# Mutating a minibinder against a HigB toxin

The target is a type II toxin-antitoxin system HigB family toxin from Bacteroidota.

Target sequence: MIIVNQRLVDEFSFKNASTRRSLATWRKITEEAIWKKKLDVIKSFPNAKMLANNRARFEIIHNKFRLIGQIYYDQKIVEIRFIGTHNEYDKIDPSTV

Starting binder: QHNFTPKELAAAIVVAEKAFDKVFKRAKKLAKKKKNKELDHLTDYSLDKVEDAKKEKDNPMFYYENLELYVEFLEYLIKKVEAQ

The predicted pose of the binder on its target:
Amino acid sequence: MIIVNQRLVDEFSFKNASTRRSLATWRKITEEAIWKKKLDVIKSFPNAKMLANNRARFEIIHNKFRLIGQIYYDQKIVEIRFIGTHNEYDKIDPSTV
Amino acid sequence: QHNFTPKELAAAIVVAEKAFDKVFKRAKKLAKKKKNKELDHLTDYSLDKVEDAKKEKDNPMFYYENLELYVEFLEYLIKKVEAQ
Repeated sequence: MIIVNQRLVDEFSFKNASTRRSLATWRKITEEAIWKKKLDVIKSFPNAKMLANNRARFEIIHNKFRLIGQIYYDQKIVEIRFIGTHNEYDKIDPSTV
Repeated sequence: QHNFTPKELAAAIVVAEKAFDKVFKRAKKLAKKKKNKELDHLTDYSLDKVEDAKKEKDNPMFYYENLELYVEFLEYLIKKVEAQ
């Protein structure tokens, strides 16, 4: 998949050094993957939650941090919409970020 | 893309719920038989995600799609574990 808006992840990993290895692993798996449908996403990340409107929530360092991607299956794009702590995620609307 | 009428979608949901119940029970039995904690966890997680989707009452198509997704996922996990 092609990752769009990777800057959000890079900024977060810079501010949160403990996430760098896990975010690098998430990036590598995602860039090496070809997701044609929702099943492919959860095969890559079994603990991912598929959201409405072709979004997915990914867990980073178990449940400490959450990443939201908008998936464009035809274009093979994952657009980063959100990354934050579990508490920050609880304050946002995952469908609108 | 499915182009269901509301009646057709309701019938499709009932069929998909039965398929999910069947594959869920099969996955739970296999996890116990093989003492596979990962399969057991992911099987319970699949049910949790299907139930979350059901709570979105204004989006029955999303519920149907999640039922179908987790039927496919549990079938995949069963095949993976049986091949080990």

All structures and mutation effects described here come from computation, and none was measured in an experiment.

1. What does E72K, in the binder's third helix, do to the starting design? Prediction: it is computed to be unfavorable. Glu72 forms a salt bridge with target Lys37 and rests against Leu39, whereas the mutant cannot be placed reliably. Facing one lysine with another probably turns attraction into repulsion.

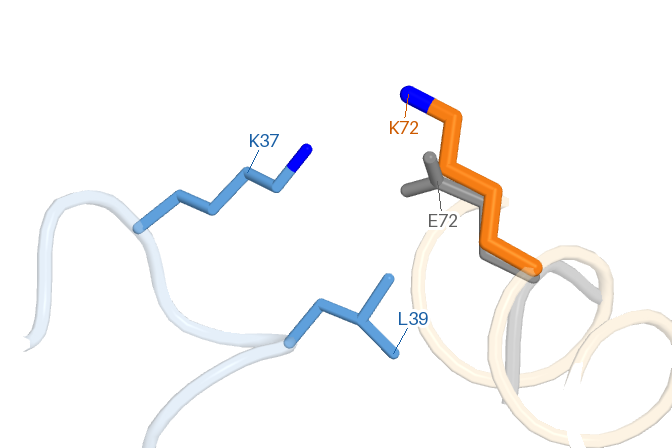
E72K beside target Lys37 and Leu39, with the old side chain gray, the new one orange and target residues blue. In every panel, a dashed line is a polar contact in that particular model; the discussion ignores those that don't recur across predictions.

2. How about L69E, one turn earlier? Prediction: the design is far less likely to bind, by the model. Leu69 nestles among target Lys38, Leu39, Ile42 and Met50, and no dependable complex emerges with glutamate. Burying a charge in this largely hydrophobic patch is presumably costly.

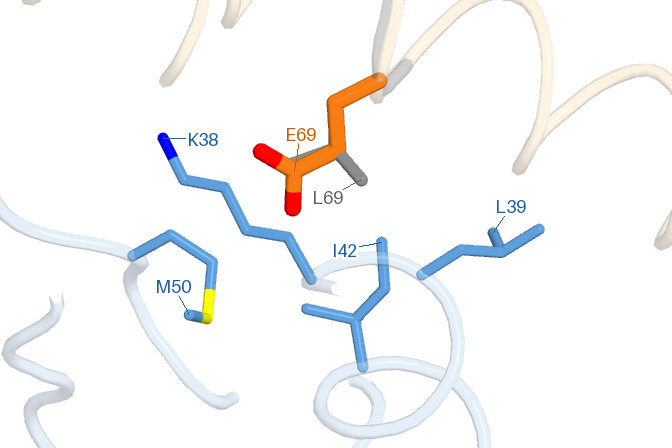
L69E overlaid on the earlier pose, with target Lys38, Leu39, Ile42 and Met50.

3. What happens with Y76Q, further along that helix? Prediction: much worse binding. Tyr76 lies against target Lys43, and glutamine leaves the binder's placement uncertain. The ring may cover the lysine's hydrocarbon stem in a way that a flexible amide cannot.

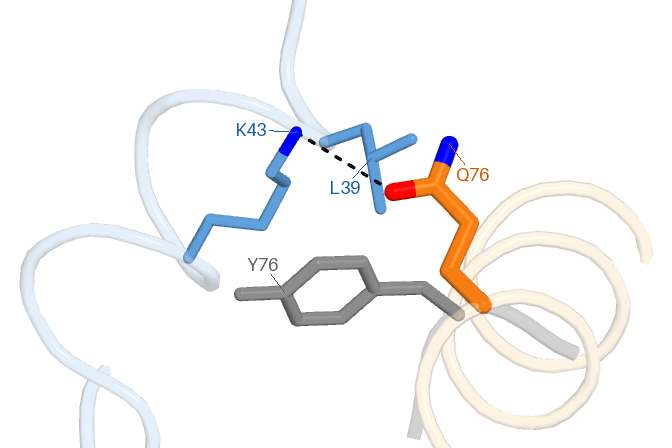
Y76Q with target Leu39 and Lys43.

4. How does E65D/L69F fare? Prediction: the pair is computed to be strongly unfavorable, with no clear binding mode. Aspartate may be too short to keep Glu65's salt bridge to target Lys38, and phenylalanine may crowd Leu69's niche. This design cannot separate the two effects.

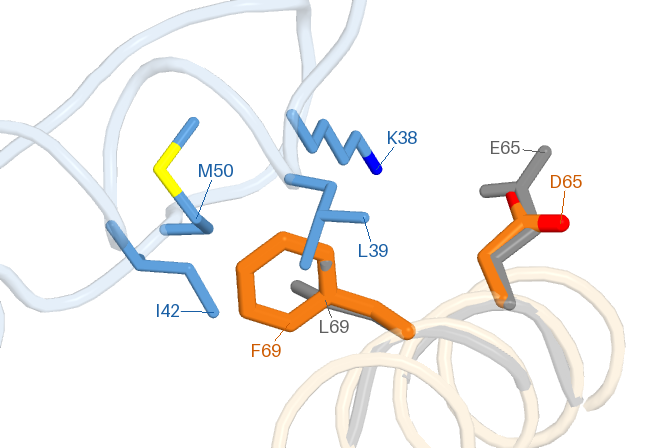
E65D/L69F overlaid on the earlier pose, with target Lys38, Leu39, Ile42 and Met50.

5. What does trading a ring for a branched chain, F73L, do? Prediction: the model makes binding far less likely. Phe73 covers target Leu39 and Ile42, and the leucine version finds no convincing fit. Hydrophobicity alone seems insufficient here, so the ring's size or shape probably matters.

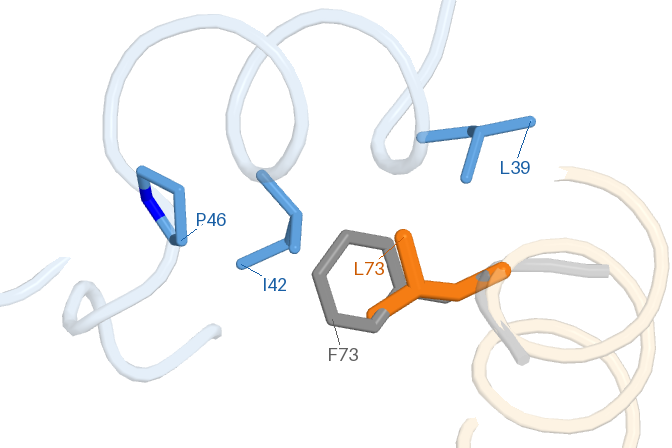
F73L with target Leu39, Ile42 and Pro46.

6. And L69F alone? Prediction: this design is expected to bind much worse. The complex becomes uncertain even with binder Glu65 intact, so phenylalanine is enough to do the damage. The space by target Leu39, Ile42 and Met50 appears better shaped for leucine.

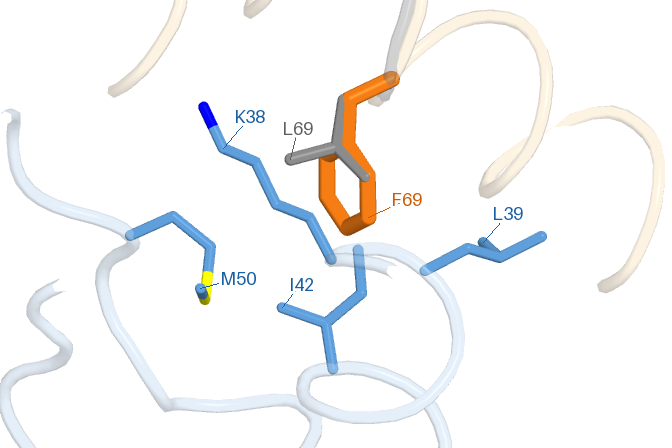
L69F overlaid on the earlier pose, with target Lys38, Leu39, Ile42 and Met50.

7. What about K49Y/N66I, in the second and third helices? Prediction: the pair is computed to be strongly favorable, and this design becomes the current lead. Binder Lys49 sits against the target's own Lys49 and near Arg57, crowding positive charges together. Tyrosine removes one charge, keeps the lysine contact and hydrogen-bonds to the target's Asn47 backbone, although binder Tyr45 loses its bond there. Asn66 only grazes target Met50, and Ile66 only grazes Met50 and Lys38. The contacts change more at position 49, but neither mutation is tested alone.

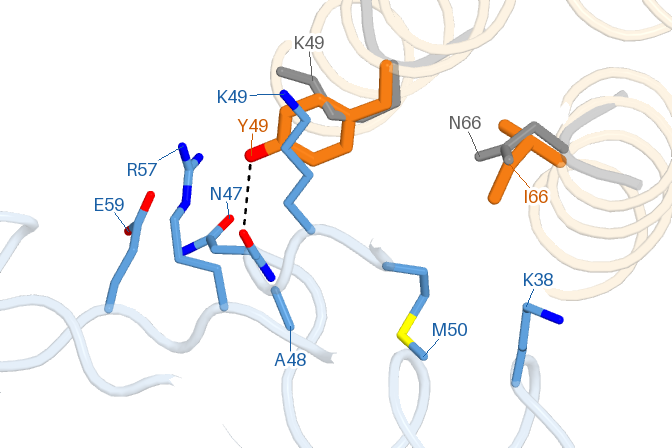
K49Y/N66I with target residues including Lys38, Asn47, Lys49, Met50 and Arg57.

8. How does the current lead respond to F62L/E65W? Prediction: it is much less likely to bind, by the model, and has no reliable docked position. Phe62 normally leans on target Leu51 and Ala52, while Glu65 pairs with target Lys38. Losing the ring, replacing the charge with bulk, or both could be responsible.

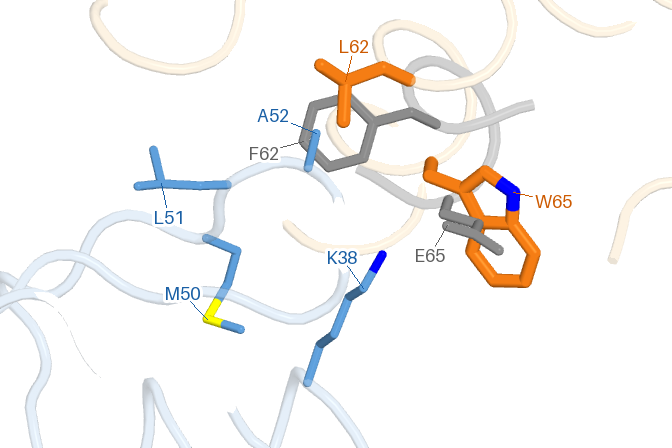
F62L/E65W with target Lys38, Met50, Leu51 and Ala52.

9. What comes of H41Y/D52E, both in the second helix? Prediction: worse binding. Either residue at 41 just brushes target Asn47. Glu52 keeps the salt bridge to target Lys49 but loses aspartate's close packing. Binder Tyr49 shifts its backbone hydrogen bond from target Asn47 to Met50, while binder Tyr45 regains its bond to Asn47. These mixed changes do not clearly explain the decline.

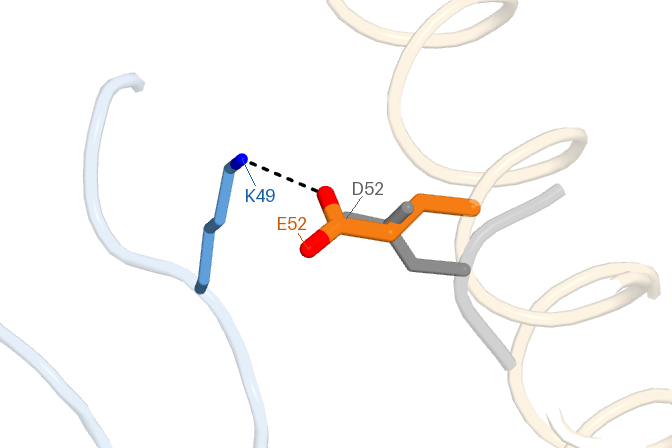
D52E with target Lys49.

10. Does the loop mutation K35G make a difference? Prediction: the design is about as likely to bind as before. Neither lysine nor glycine holds a lasting contact with the target, which probably explains the indifference. The mutation is not carried forward.

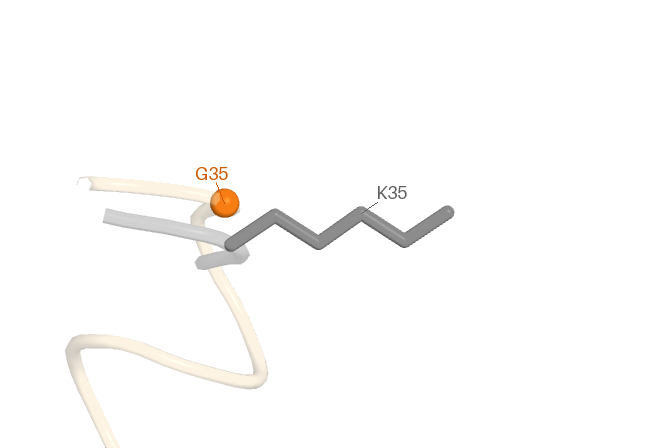
K35G, with no target residue near enough to draw.

11. What does an acid at position 49, Y49D, do? Prediction: it is computed to be highly unfavorable. Aspartate still touches target Lys49, but the hydrogen bond to the Asn47 backbone disappears. Binder Leu42 and Tyr70 also lose their respective contacts with target Pro46 and Ile42. Despite the positive charges nearby, tyrosine's reach and ring seem more useful than a negative charge.

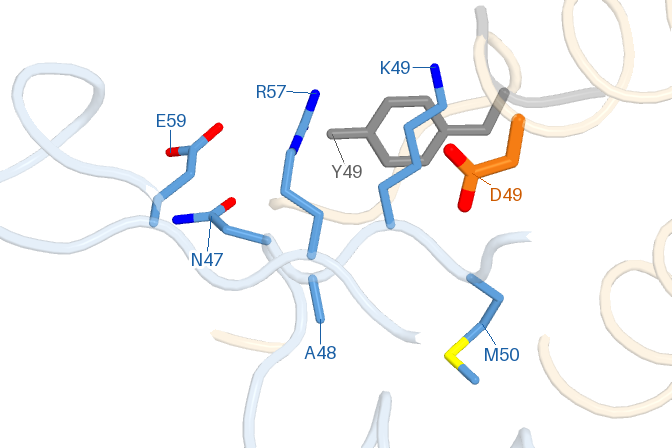
Y49D with target residues including Asn47, Lys49 and Arg57.

12. How does F62W/Y76Q compare? Prediction: the design is less likely to bind, by the model. Trp62 keeps the contacts with target Leu51 and Ala52 and adds Lys38 and Met50, while Gln76 hydrogen-bonds to target Lys43 where tyrosine lay against it. However, binder Leu69 loses target Met50, and binder Phe73 loses target Pro46. The new contacts apparently do not repay the lost packing.

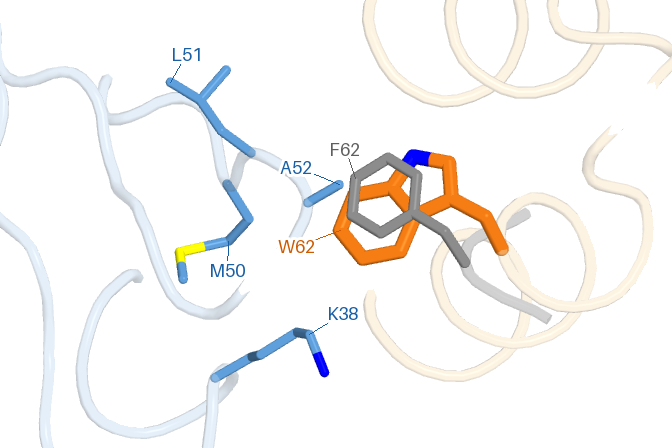
F62W with target Lys38, Met50, Leu51 and Ala52.

13. What happens with Y45Q, in the second helix? Prediction: the design is expected to bind better, and it becomes the current lead, retaining K49Y/N66I. Tyr45 rests against target Asn47, whereas Gln45 hydrogen-bonds to the backbone of neighboring Pro46. A slim, polar side chain plausibly suits the exposed backbone of this target loop.

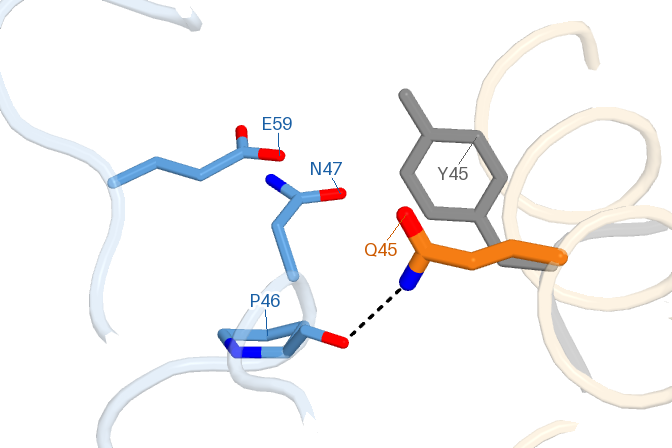
Y45Q with target Pro46, Asn47 and Glu59.

14. What about D52S/F73R? Prediction: binding is far less likely, and the model cannot settle on a complex. Serine gives up Asp52's salt bridge with target Lys49. Arginine puts a positive charge where Phe73 spans target Leu39, Ile42, Lys43 and Pro46. Either could be damaging.

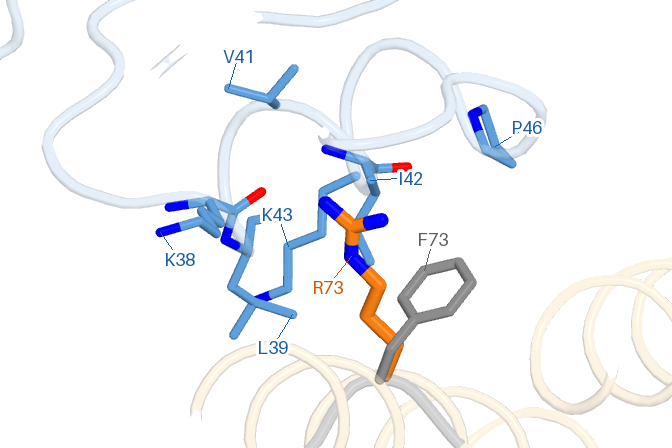
F73R overlaid on the earlier pose, with target residues including Leu39, Ile42, Lys43 and Pro46.

15. How does L69D fare? Prediction: it is computed to be unfavorable. Aspartate only skims target Lys38, Leu39 and Ile42 and no longer reaches Met50. Binder Gln45, Tyr49 and Phe62 pick up contacts, but these seem not to replace leucine's hydrophobic fit. The drop is milder than with L69E, though that mutation was made in a different background.

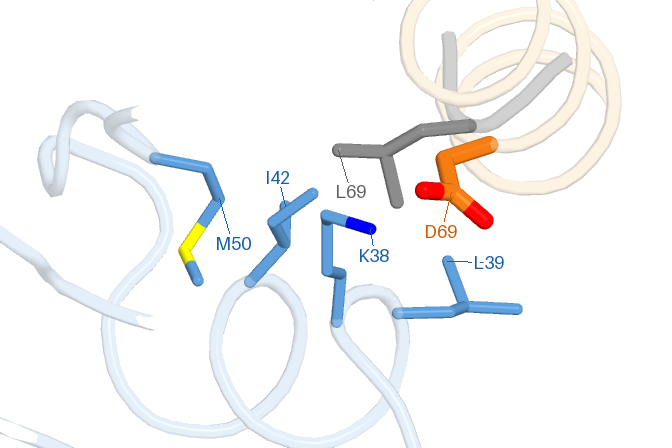
L69D with target Lys38, Leu39, Ile42 and Met50.

16. What is the effect of D52Y/Y70L? Prediction: much worse binding. Tyr52 meets target Leu51 at the cost of the Lys49 salt bridge, and Leu70 fails to maintain tyrosine's contact with target Ile42. Binder Tyr49 switches to the target's Met50 backbone, dropping the hydrogen bonds to Asn47 and Arg57 that it makes in the current lead. The cost cannot be assigned to one mutation.

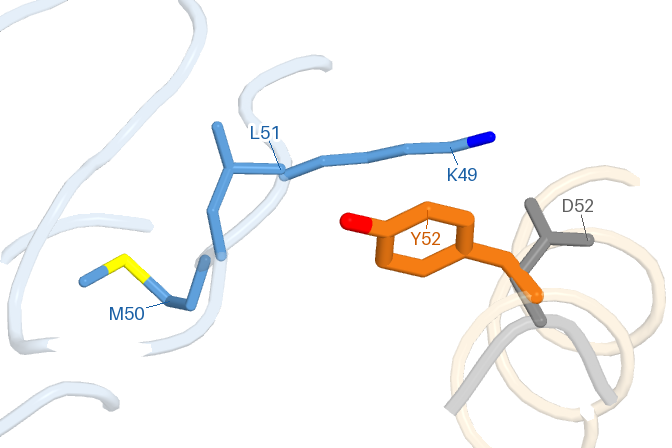
D52Y with target Lys49, Met50 and Leu51.

17. And E65Q/L69K? Prediction: the pair is computed to be very unfavorable, with no trustworthy arrangement of the two proteins. Glutamine removes the charge that pairs with target Lys38, while lysine brings a like charge into the hydrophobic patch beside it. Both probably work against binding.

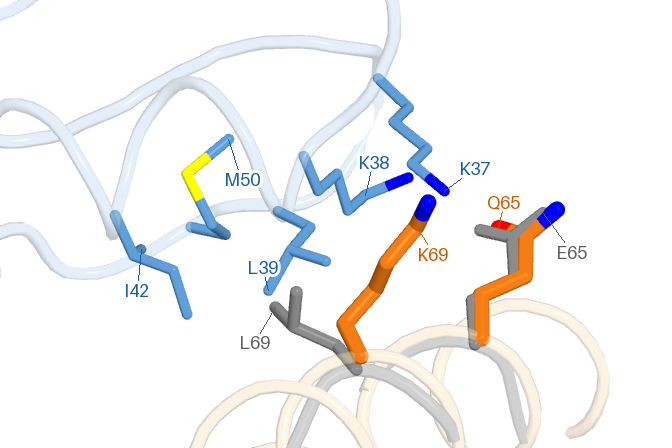
E65Q/L69K overlaid on the earlier pose, with target Lys37, Lys38, Leu39, Ile42 and Met50.

18. What do the smaller side chains of F73L/Y76H do? Prediction: by the model, they make binding much less likely. Leu73 still reaches target Leu39 and Ile42 but not Lys43 or Pro46, and His76 makes no lasting contact. Binder Gln45 and Tyr49 also lose their hydrogen bonds to the target backbone, suggesting that the larger rings help seat both helices.

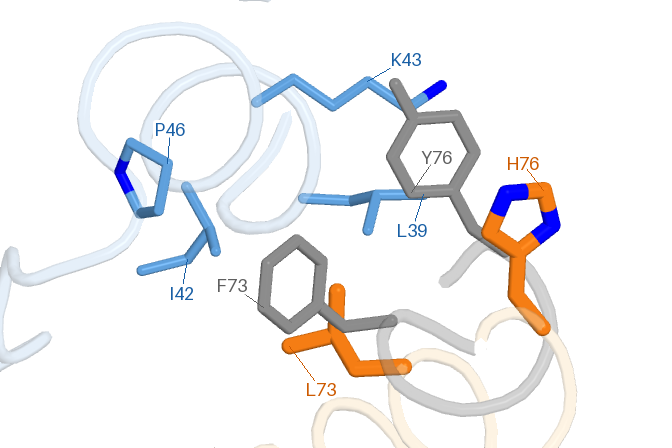
F73L/Y76H with target Leu39, Ile42, Lys43 and Pro46.

19. How does L42T/Y70Q compare? Prediction: the design is expected to bind far worse, and its position on the target is unresolved. Binder Leu42 normally touches target Pro46, and binder Tyr70 touches target Ile42. Smaller, more polar replacements probably cover these nonpolar residues poorly, though their separate effects are unknown.

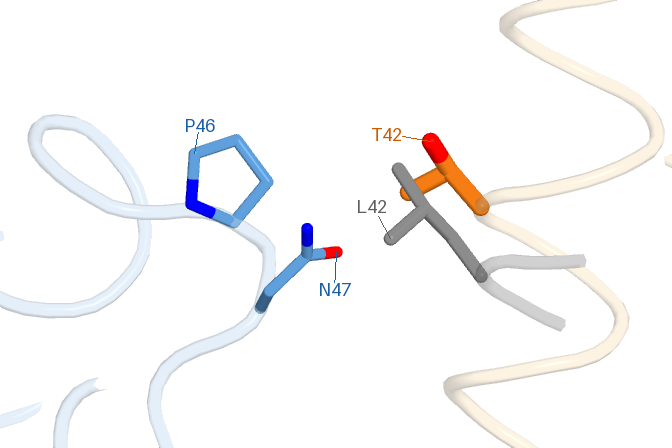
L42T with target Pro46 and Asn47.

The best design overall is design 13, which carries Y45Q/K49Y/N66I. It has a confidently modelled interface and is predicted to bind far better than the start.

Final binder: QHNFTPKELAAAIVVAEKAFDKVFKRAKKLAKKKKNKELDHLTDQSLDYVEDAKKEKDNPMFYYEILELYVEFLEYLIKKVEAQ

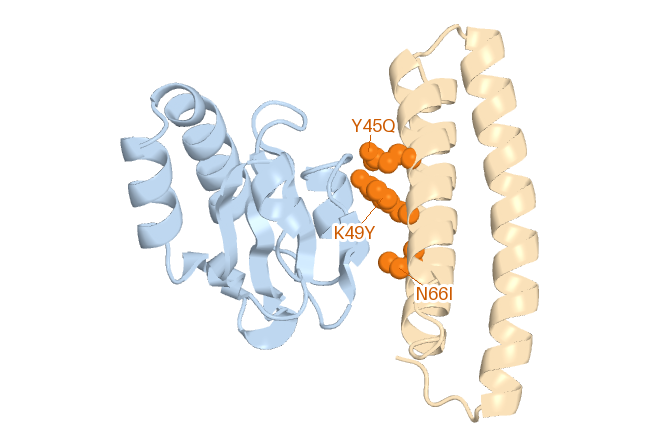
The final complex, with the target pale blue, the binder pale orange and the side chains that differ from the start as orange spheres.

For this target, the predictions favor a closely fitted hydrophobic face on the binder's third helix. Leu69 and Phe73 cover the patch around target Leu39 and Ile42, and Tyr76 lies along target Lys43. Single mutations argue against an acid or a larger ring at 69, leucine at 73 and glutamine at 76. Binder Leu42, Phe62 and Tyr70 extend the packing, while Glu65 and Asp52 pair with target Lys38 and Lys49. These also look worth keeping, although they were changed only in pairs.

On the second helix, the predictions favor neutral side chains that hydrogen-bond to the target's loop backbone: glutamine at 45 for Pro46, and tyrosine at 49, introduced together with Ile66, for Asn47. They suggest avoiding lysine or aspartate at binder position 49, and avoiding new contacts that come at the expense of the central hydrophobic fit.